Point mutations in a nanobody designed against an Enterococcus asini DUF2922 protein

Target, a DUF2922 domain-containing protein from Enterococcus asini: MKKLRMTFLDSEGKRRNLEPRLTADNLPELTVRDCMNVLRDLNLFEKDDVKLYDQVKEAKYIETIETPIFED

Starting nanobody (VHH): QVQLQESGGGLVQPGGSLRLSCAASGTIAKNALLGWYRQAPGKERELVASIYGTVILIYAESVEGRFTISRDNVKNTLYLQMNSLKPEDTAMYYCRDMTTDSWGQGTQVTVSS

Computed backbone of the complex, before any changes:
């Protein structure tokens, strides 16, 4: 099962992750970049005077694989 | 400009459910950033949930696991399914096209026994 992790730097230079829910599998790079650029450009996401999504850094899919050995 | 109209608010008992709808009078962009906000009496308006296209981005911590944002791209309608409602959820609920900064007029949700 894959999850998408979008990583920004906030206005203090710290990493901020956003993990969207119920996304389509394997979104195209352009779609993910467009979404992240909108979040960065709309100065609407601030906490305690820190802009959360100040700089786009990376996005990746994270997949956890469980390989069973036995199951009674 | 796109005009937004919320509906589906009302009075409900704790533990109950409501589904809010937000209809647009014009075309909302396929890749619009849309959200639901709420404002309780004496409090600031807060973001409850947001969606970019079909990608669900954010839920407020206080509603995580209980509320679901969704969008019907064919009907240009934004929804908020609200389950397991609590008195703390009492507020005026607004839909917003966050890309164009367009707001609806709001729909009242009251959770009271």

The site on the target is largely hydrophobic. It comprises a helix bearing Cys35, Val38 and Leu39, the strand residue Leu18, and loops carrying Pro20, Arg21, Leu22, Leu44 and Phe45. The starting nanobody binds mainly through CDR2 in the model, with Leu33 of CDR1 and Met98 of CDR3 reaching target Phe45, and framework Glu64 forming a salt bridge with target Arg21. Nanobody residues are numbered sequentially along the chain, not by an antibody scheme.

All structures and effects on binding are computed predictions, not measurements. Each mutant is built on and compared with the parent, the best design up to that point. Mutations are always in the nanobody.

Mutant 1. Ala32Ser adds a hydroxyl to a CDR1 residue that has no consistent contact with the target. Predicted binding is essentially unchanged, and the parent is retained. The mutant cannot be placed reliably on the target, so what the serine does is uncertain.

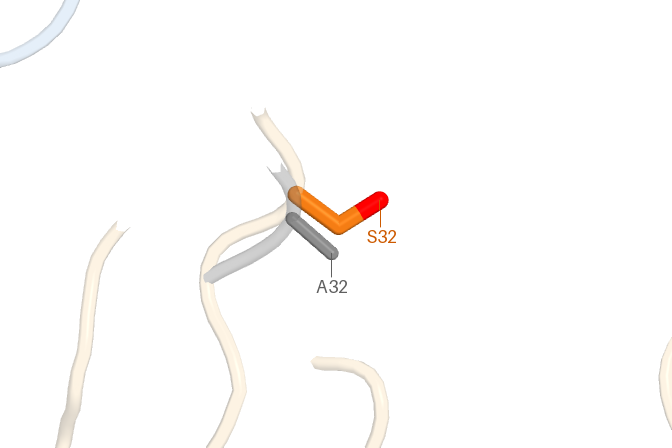
Ala32Ser, with the old side chain in gray and the new in orange; target residues, blue in these close-ups, are too distant to be drawn here. The close-ups each come from a single predicted structure, whose polar contacts are dashed; the text follows the consensus of the predictions, so the two can differ.

Mutant 2. Tyr52Arg replaces a CDR2 ring that rests against Cys35 and Val38 of the target helix. Predicted affinity falls, and the mutation is dropped. No dependable binding mode emerges, but a flexible, charged side chain is probably a poor substitute for a flat ring on this nonpolar patch.

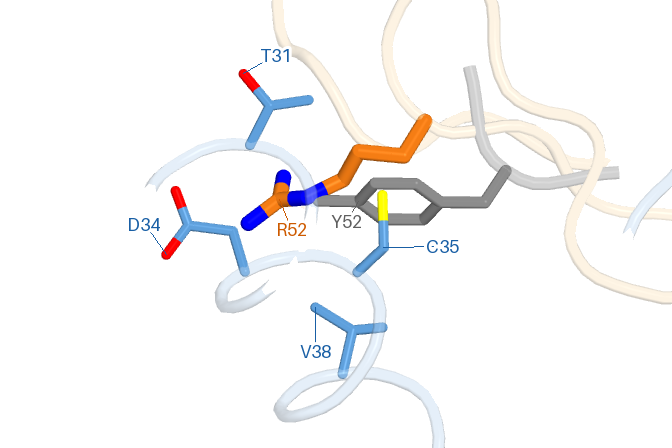
Tyr52Arg beside target Thr31, Asp34, Cys35 and Val38.

Mutant 3. Tyr52Phe removes only the hydroxyl from the same ring over target Cys35 and Val38. The change is predicted to be tolerated, without a gain that would displace the parent. This suggests that the ring matters more than its hydroxyl, although the mutant's placement is too uncertain to confirm that the contacts survive.

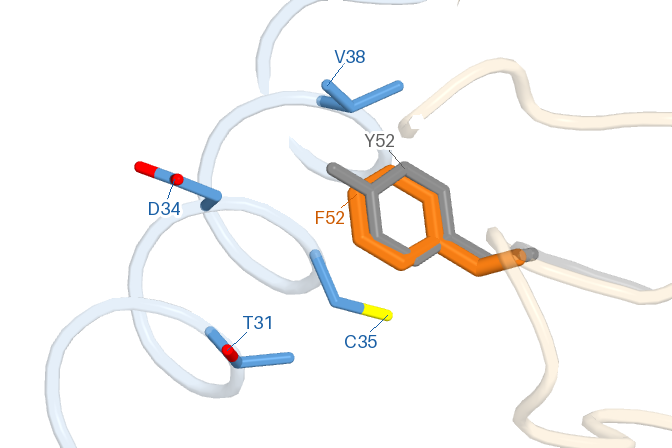
Tyr52Phe with target Thr31, Asp34, Cys35 and Val38.

Mutant 4. Lys30Ala removes a positive charge from CDR1, at a position that does not regularly meet the target. Computed binding stays level, and Lys30 is kept. The alanine is equally uninvolved, as expected of a position outside the interface.

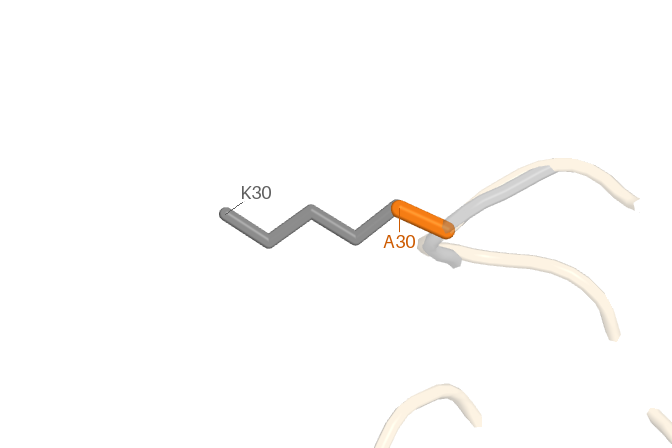
Lys30Ala, with no target residue near enough to show.

Mutant 5. Thr99Val exchanges a hydroxyl for a methyl group in CDR3, where the threonine grazes target Leu42. Predicted binding is stronger, and this mutant becomes the parent. Val99 lightly brushes both Val38 and Leu42 of the target, while nanobody Leu33 loses its contact with target Phe45. A nonpolar side chain of the same shape plausibly suits this hydrophobic edge better, though the contacts are too light to explain much.

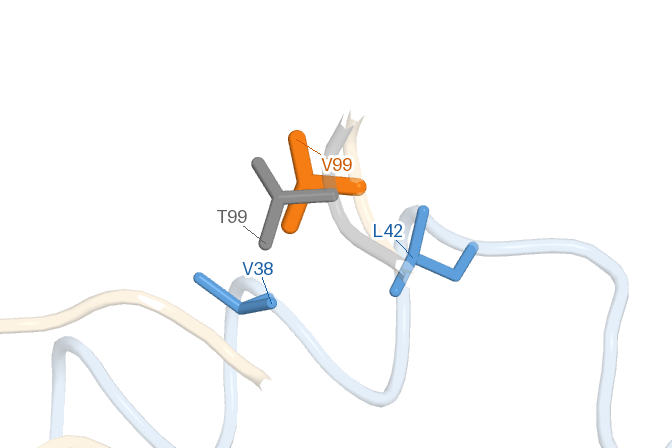
Thr99Val next to target Val38 and Leu42.

Mutant 6. Tyr52Phe + Ile56Leu + Val99Leu combines three conservative changes. In the parent, Tyr52 covers target Cys35 and Val38, Ile56 lies against target Arg21 and shares a backbone hydrogen bond with it, and Val99 skims target Val38 and Leu42. Computed binding goes down sharply, and the set is discarded. The model finds no convincing arrangement for the complex. Since Tyr52Phe alone was tolerated in the earlier parent, suspicion falls on the loss of β-branching at 56 or 99, but the mutations cannot be separated.

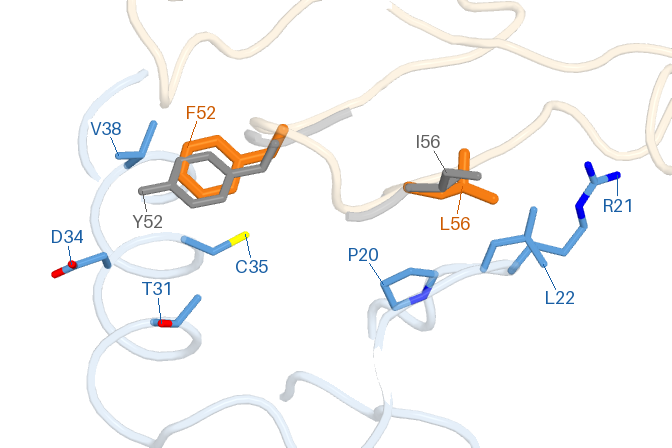
Tyr52Phe and Ile56Leu with target Pro20, Arg21, Leu22, Thr31, Asp34, Cys35 and Val38.

Mutant 7. Arg96Trp alters a CDR3 residue that leans on target Leu44. It is predicted to be severely damaging and is not kept. With no trustworthy structure the cause is unclear; a broad, rigid indole may not fit where the slender arginine chain does.

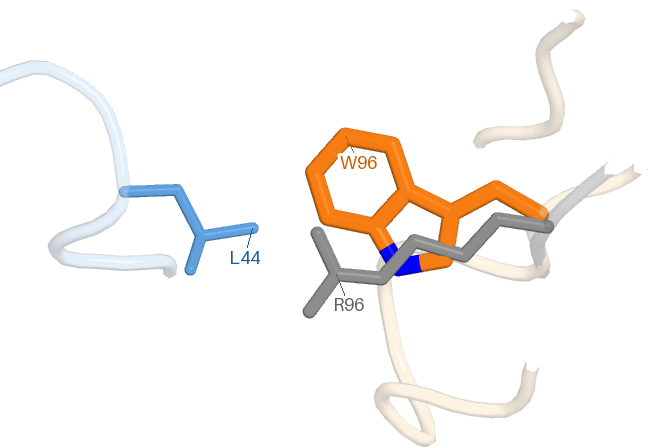
Arg96Trp beside target Leu44.

Mutant 8. Tyr52Met puts a flexible, nonpolar chain in place of the ring that contacts target Cys35 and Val38. Predicted affinity falls steeply, so Tyr52 stays. The mutant has no well-defined position on the target. Set beside the tolerated phenylalanine, the result implies that this position needs aromatic shape as well as hydrophobicity.

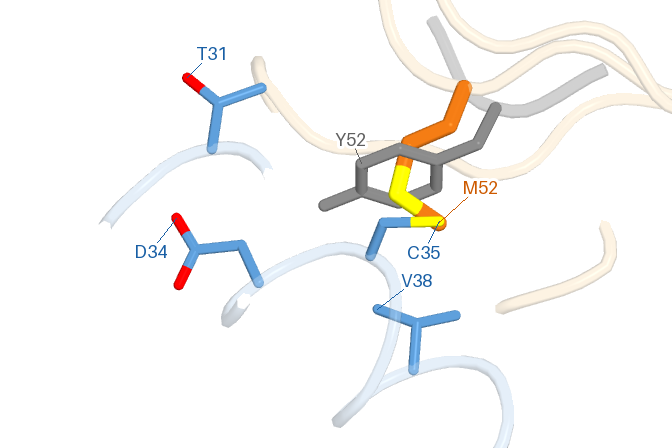
Tyr52Met facing target Thr31, Asp34, Cys35 and Val38.

Mutant 9. Leu57Arg introduces a charge into CDR2 where the leucine sits among target Pro20, Cys35 and Leu39. Predicted binding is much stronger, and the mutant becomes the new parent. The pairing between CDR2 and the target shifts by one residue. Arg57 takes over from Ile56 the backbone hydrogen bond to target Arg21, and lies along target Arg21 and Thr23. Nanobody Thr54 and Val55 gain backbone hydrogen bonds to Thr23, while Ile56 replaces Val55 against target Pro20. Arginine, ill suited to the leucine's hydrophobic surroundings, may favor this new register, and the more extensive backbone pairing probably accounts for the gain.

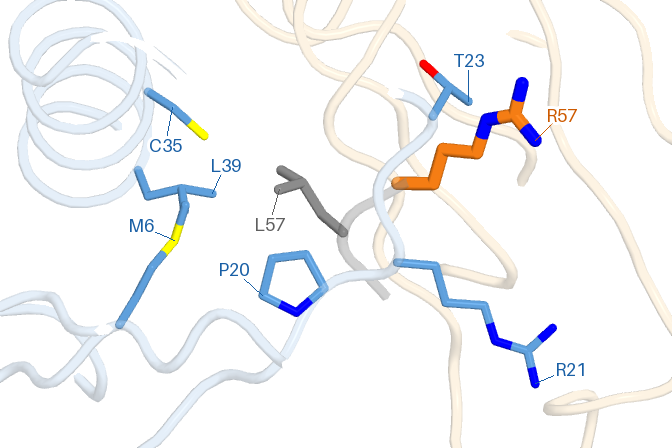
Leu57Arg with target Met6, Pro20, Arg21, Thr23, Cys35 and Leu39.

Mutant 10. Tyr52Ile substitutes a branched aliphatic residue for the ring, which now spans target Asp34, Cys35 and Val38. Computed binding drops far below that of the parent, which is retained. The complex is not predicted with confidence. As with methionine, a nonpolar side chain without a ring seems unable to cover this face of the helix.

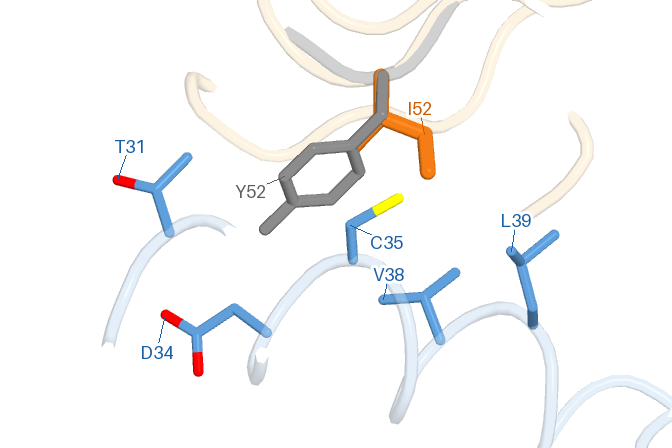
Tyr52Ile, laid onto the parent's pose, with target Thr31, Asp34, Cys35, Val38 and Leu39.

Mutant 11. Ala32Ser + Val55Ser + Arg57Leu adds serines to CDR1 and CDR2 and restores the original leucine. In the parent, Ala32 is away from the interface, Val55 pairs its backbone with target Thr23 and touches target Ala24 and Leu27, and Arg57 pairs with target Arg21 while lying along Arg21 and Thr23. Predicted affinity rises, and all three mutations pass into the next parent. Ser32 makes no lasting contact. Ser55 keeps the backbone bond but leaves Ala24 and Leu27, and nanobody Ile58 releases target Pro20. Leu57 reproduces the contacts of the arginine, so in this background the new register does not need the charge. A small polar residue may suit position 55, but the contacts do not explain the gain, and no single mutation can be credited.

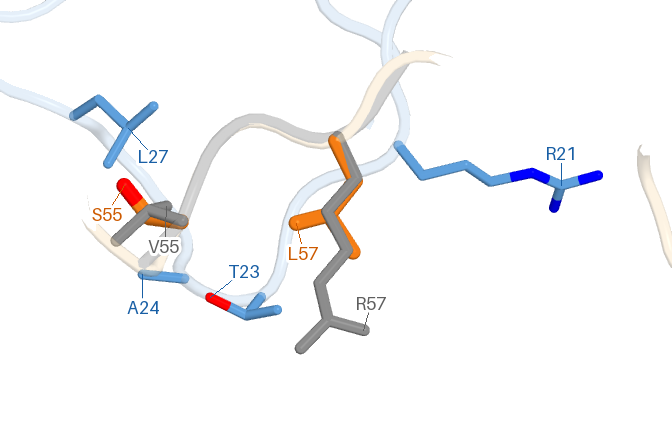
Val55Ser and Arg57Leu with target Arg21, Thr23, Ala24 and Leu27.

Mutant 12. Ser55Arg + Leu57Thr + Tyr59Phe changes three CDR2 residues. Ser55 and Leu57 pair their backbones with target Thr23 and Arg21 respectively, the Leu57 side chain rests on both, and Tyr59 lies against Arg21. Predicted binding is far weaker, and the parent stands. The backbone bonds persist and Phe59 still meets Arg21. Arg55 reaches target Leu27, while Thr57 trades the leucine's packing for a hydrogen bond to the Arg21 backbone. Nanobody Ile58 regains target Pro20, but Met98 loses target Phe45. Reduced nonpolar contact at 57 and 98 is one possible cause, though no mutation is isolated.

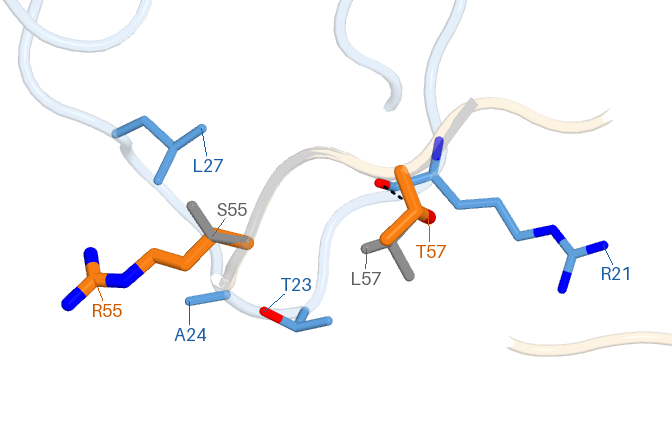
Ser55Arg and Leu57Thr with target Arg21, Thr23, Ala24 and Leu27.

Mutant 13. Leu33Val + Tyr52Pro + Arg96Lys affects every CDR: Leu33 touches target Val38, Tyr52 covers target Asp34, Cys35 and Val38, and Arg96 meets target Leu44. The combination is predicted to be highly damaging and is set aside. Val33 contacts Val38 and Leu42, Pro52 contacts Cys35 and Leu39, and Lys96 no longer holds the target. Nanobody Leu47 picks up target Phe45 as Met98 loses it, and Ser55 adds hydrogen bonding and packing with target Thr23 as Thr54 loses its bond there. Removal of the ring at 52 is a likely contributor, given the single mutants, but the other changes may share the cost.

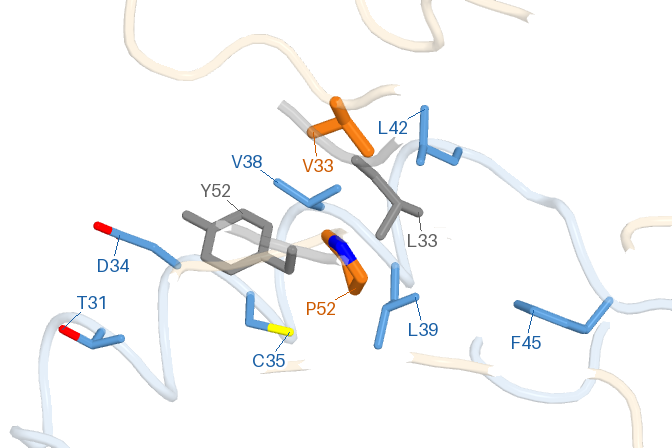
Tyr52Pro and Leu33Val with target Thr31, Asp34, Cys35, Val38, Leu39, Leu42 and Phe45.

Mutant 14. Lys30Arg preserves the charge of a CDR1 residue with no regular target partner. Predicted affinity hardly moves, and the mutation is not adopted. Arg30 also stays clear of the target. Nanobody Leu33 loses target Val38 at no evident cost, suggesting that this contact is minor.

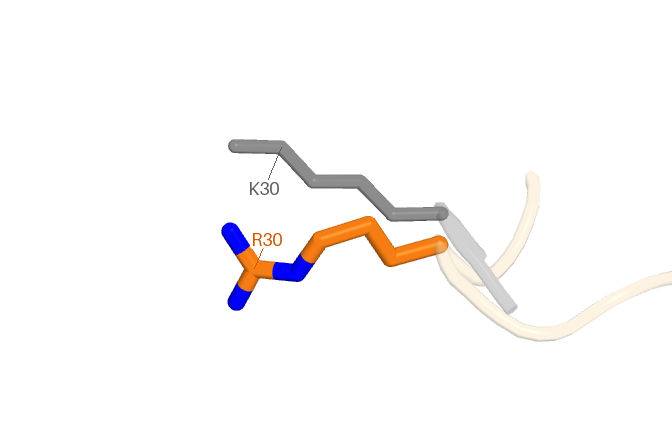
Lys30Arg, with no target residue within drawing range.

Mutant 15. Ala29Pro constrains the CDR1 backbone at another residue that lacks a stable target contact. It is predicted to be neutral, leaving the parent in place. Pro29 gains no partner, and any stiffening of the loop is apparently too remote to matter.

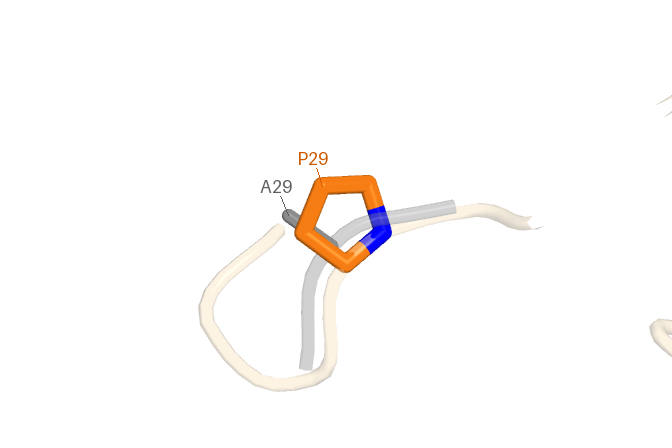
Ala29Pro, with no target residue close enough to appear.

Mutant 16. Ile58Phe enlarges a CDR2 side chain that nestles against target Leu18 and Leu39. Computed binding goes down markedly, and Ile58 is kept. No reliable complex is obtained. The space between target strand and helix may fit isoleucine but be too tight for a phenyl ring.

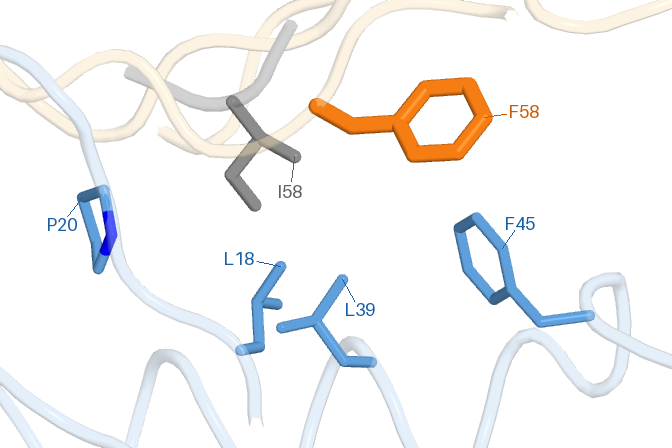
Ile58Phe among target Leu18, Pro20, Leu39 and Phe45.

Mutant 17. Leu33Ile + Ser55Thr + Ile56Met makes modest changes to residues that contact target Val38 (Leu33), the Thr23 backbone (Ser55), and a pocket of Met6, Pro20, Leu27 and Cys35 (Ile56). Predicted binding is much weaker, and none is carried forward. Ile33 adds target Leu39, and Thr55 keeps its backbone bond while touching Leu27. Met56 gains target Thr31 but loses Met6, and nanobody Ile58 moves from Leu39 to Pro20. CDR2 may be seated less well in the hydrophobic groove, although the responsible mutation is not identified.

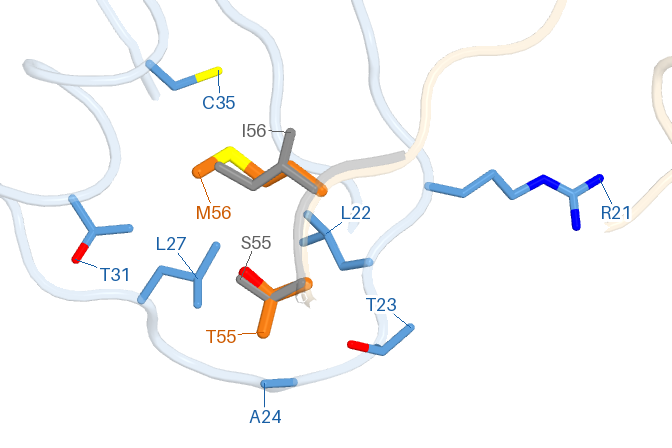
Ile56Met and Ser55Thr with target Arg21, Leu22, Thr23, Ala24, Leu27, Thr31 and Cys35.

Mutant 18. Leu33Gln + Tyr52Arg + Ser55Tyr makes the helix-facing residues more polar and enlarges position 55. In the parent, Leu33 touches target Val38, Tyr52 spans target Asp34, Cys35 and Val38, and Ser55 pairs with target Thr23. Predicted affinity falls a long way, and the parent is retained. The nanobody shifts on the target. Gln33 contacts Cys35 and Val38, Arg52 forms a salt bridge with Asp34 but leaves Val38, and Tyr55 keeps the backbone bond and reaches Leu27. Nanobody Leu57 loses its packing against Thr23, and both Arg96 and Met98 lose target Leu44. The salt bridge apparently cannot offset the combined disruption.

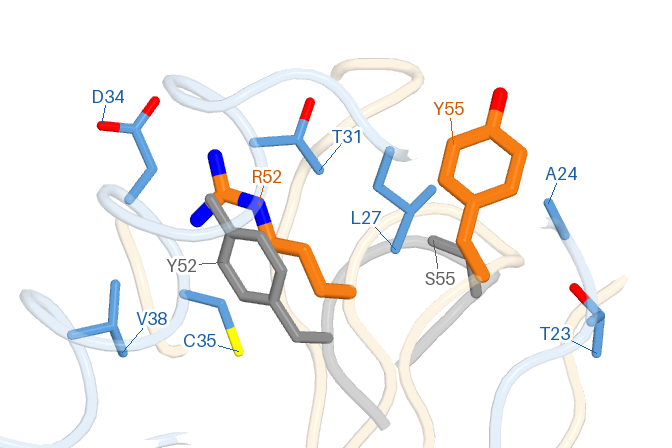
Tyr52Arg and Ser55Tyr with target Thr23, Ala24, Leu27, Thr31, Asp34, Cys35 and Val38.

The best design overall is mutant 11, which differs from the start by Ala32Ser + Val55Ser + Thr99Val. Its predicted binding is much stronger than that of the starting nanobody, and its interface is modelled with confidence.

Final nanobody: QVQLQESGGGLVQPGGSLRLSCAASGTIAKNSLLGWYRQAPGKERELVASIYGTSILIYAESVEGRFTISRDNVKNTLYLQMNSLKPEDTAMYYCRDMVTDSWGQGTQVTVSS

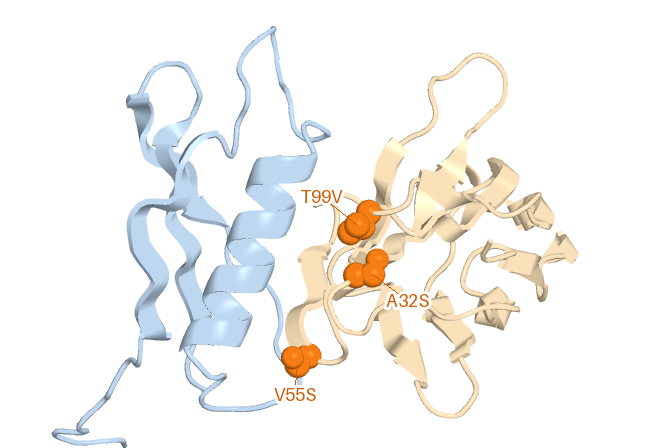
The final complex, with the target in pale blue, the nanobody in pale orange and the side chains that differ from the start as orange spheres.

For this target, the predictions favor a CDR2 whose backbone pairs with the Arg21–Thr23 loop, with nanobody residue 57 opposite Arg21 and residues 54 and 55 at Thr23. In that register, Ile56 fills the pocket of target Met6, Pro20, Leu27 and Cys35, and Ile58 fits against Leu18 and Leu39. Position 57 accepts leucine or arginine, both long enough to lie along Arg21 and Thr23. Serine is favored at 55, although larger residues were compared with it only in combinations. Position 52 needs an aromatic ring over the helix, preferably the tyrosine retained throughout. Around this core, nanobody Tyr59 and Glu64 hold target Arg21, Arg96 and Met98 cover the Leu44–Phe45 loop, and valine is preferred to threonine at 99.

The predictions argue against nonaromatic residues at 52, phenylalanine at 58 and tryptophan at 96. Replacing Ile56 calls for caution, since both combinations that did so had much weaker computed binding. The changes tried at CDR1 positions 29, 30 and 32 offer little on their own. Gains are best sought by preserving the backbone pairing and matching side-chain shape to the hydrophobic surface beside it.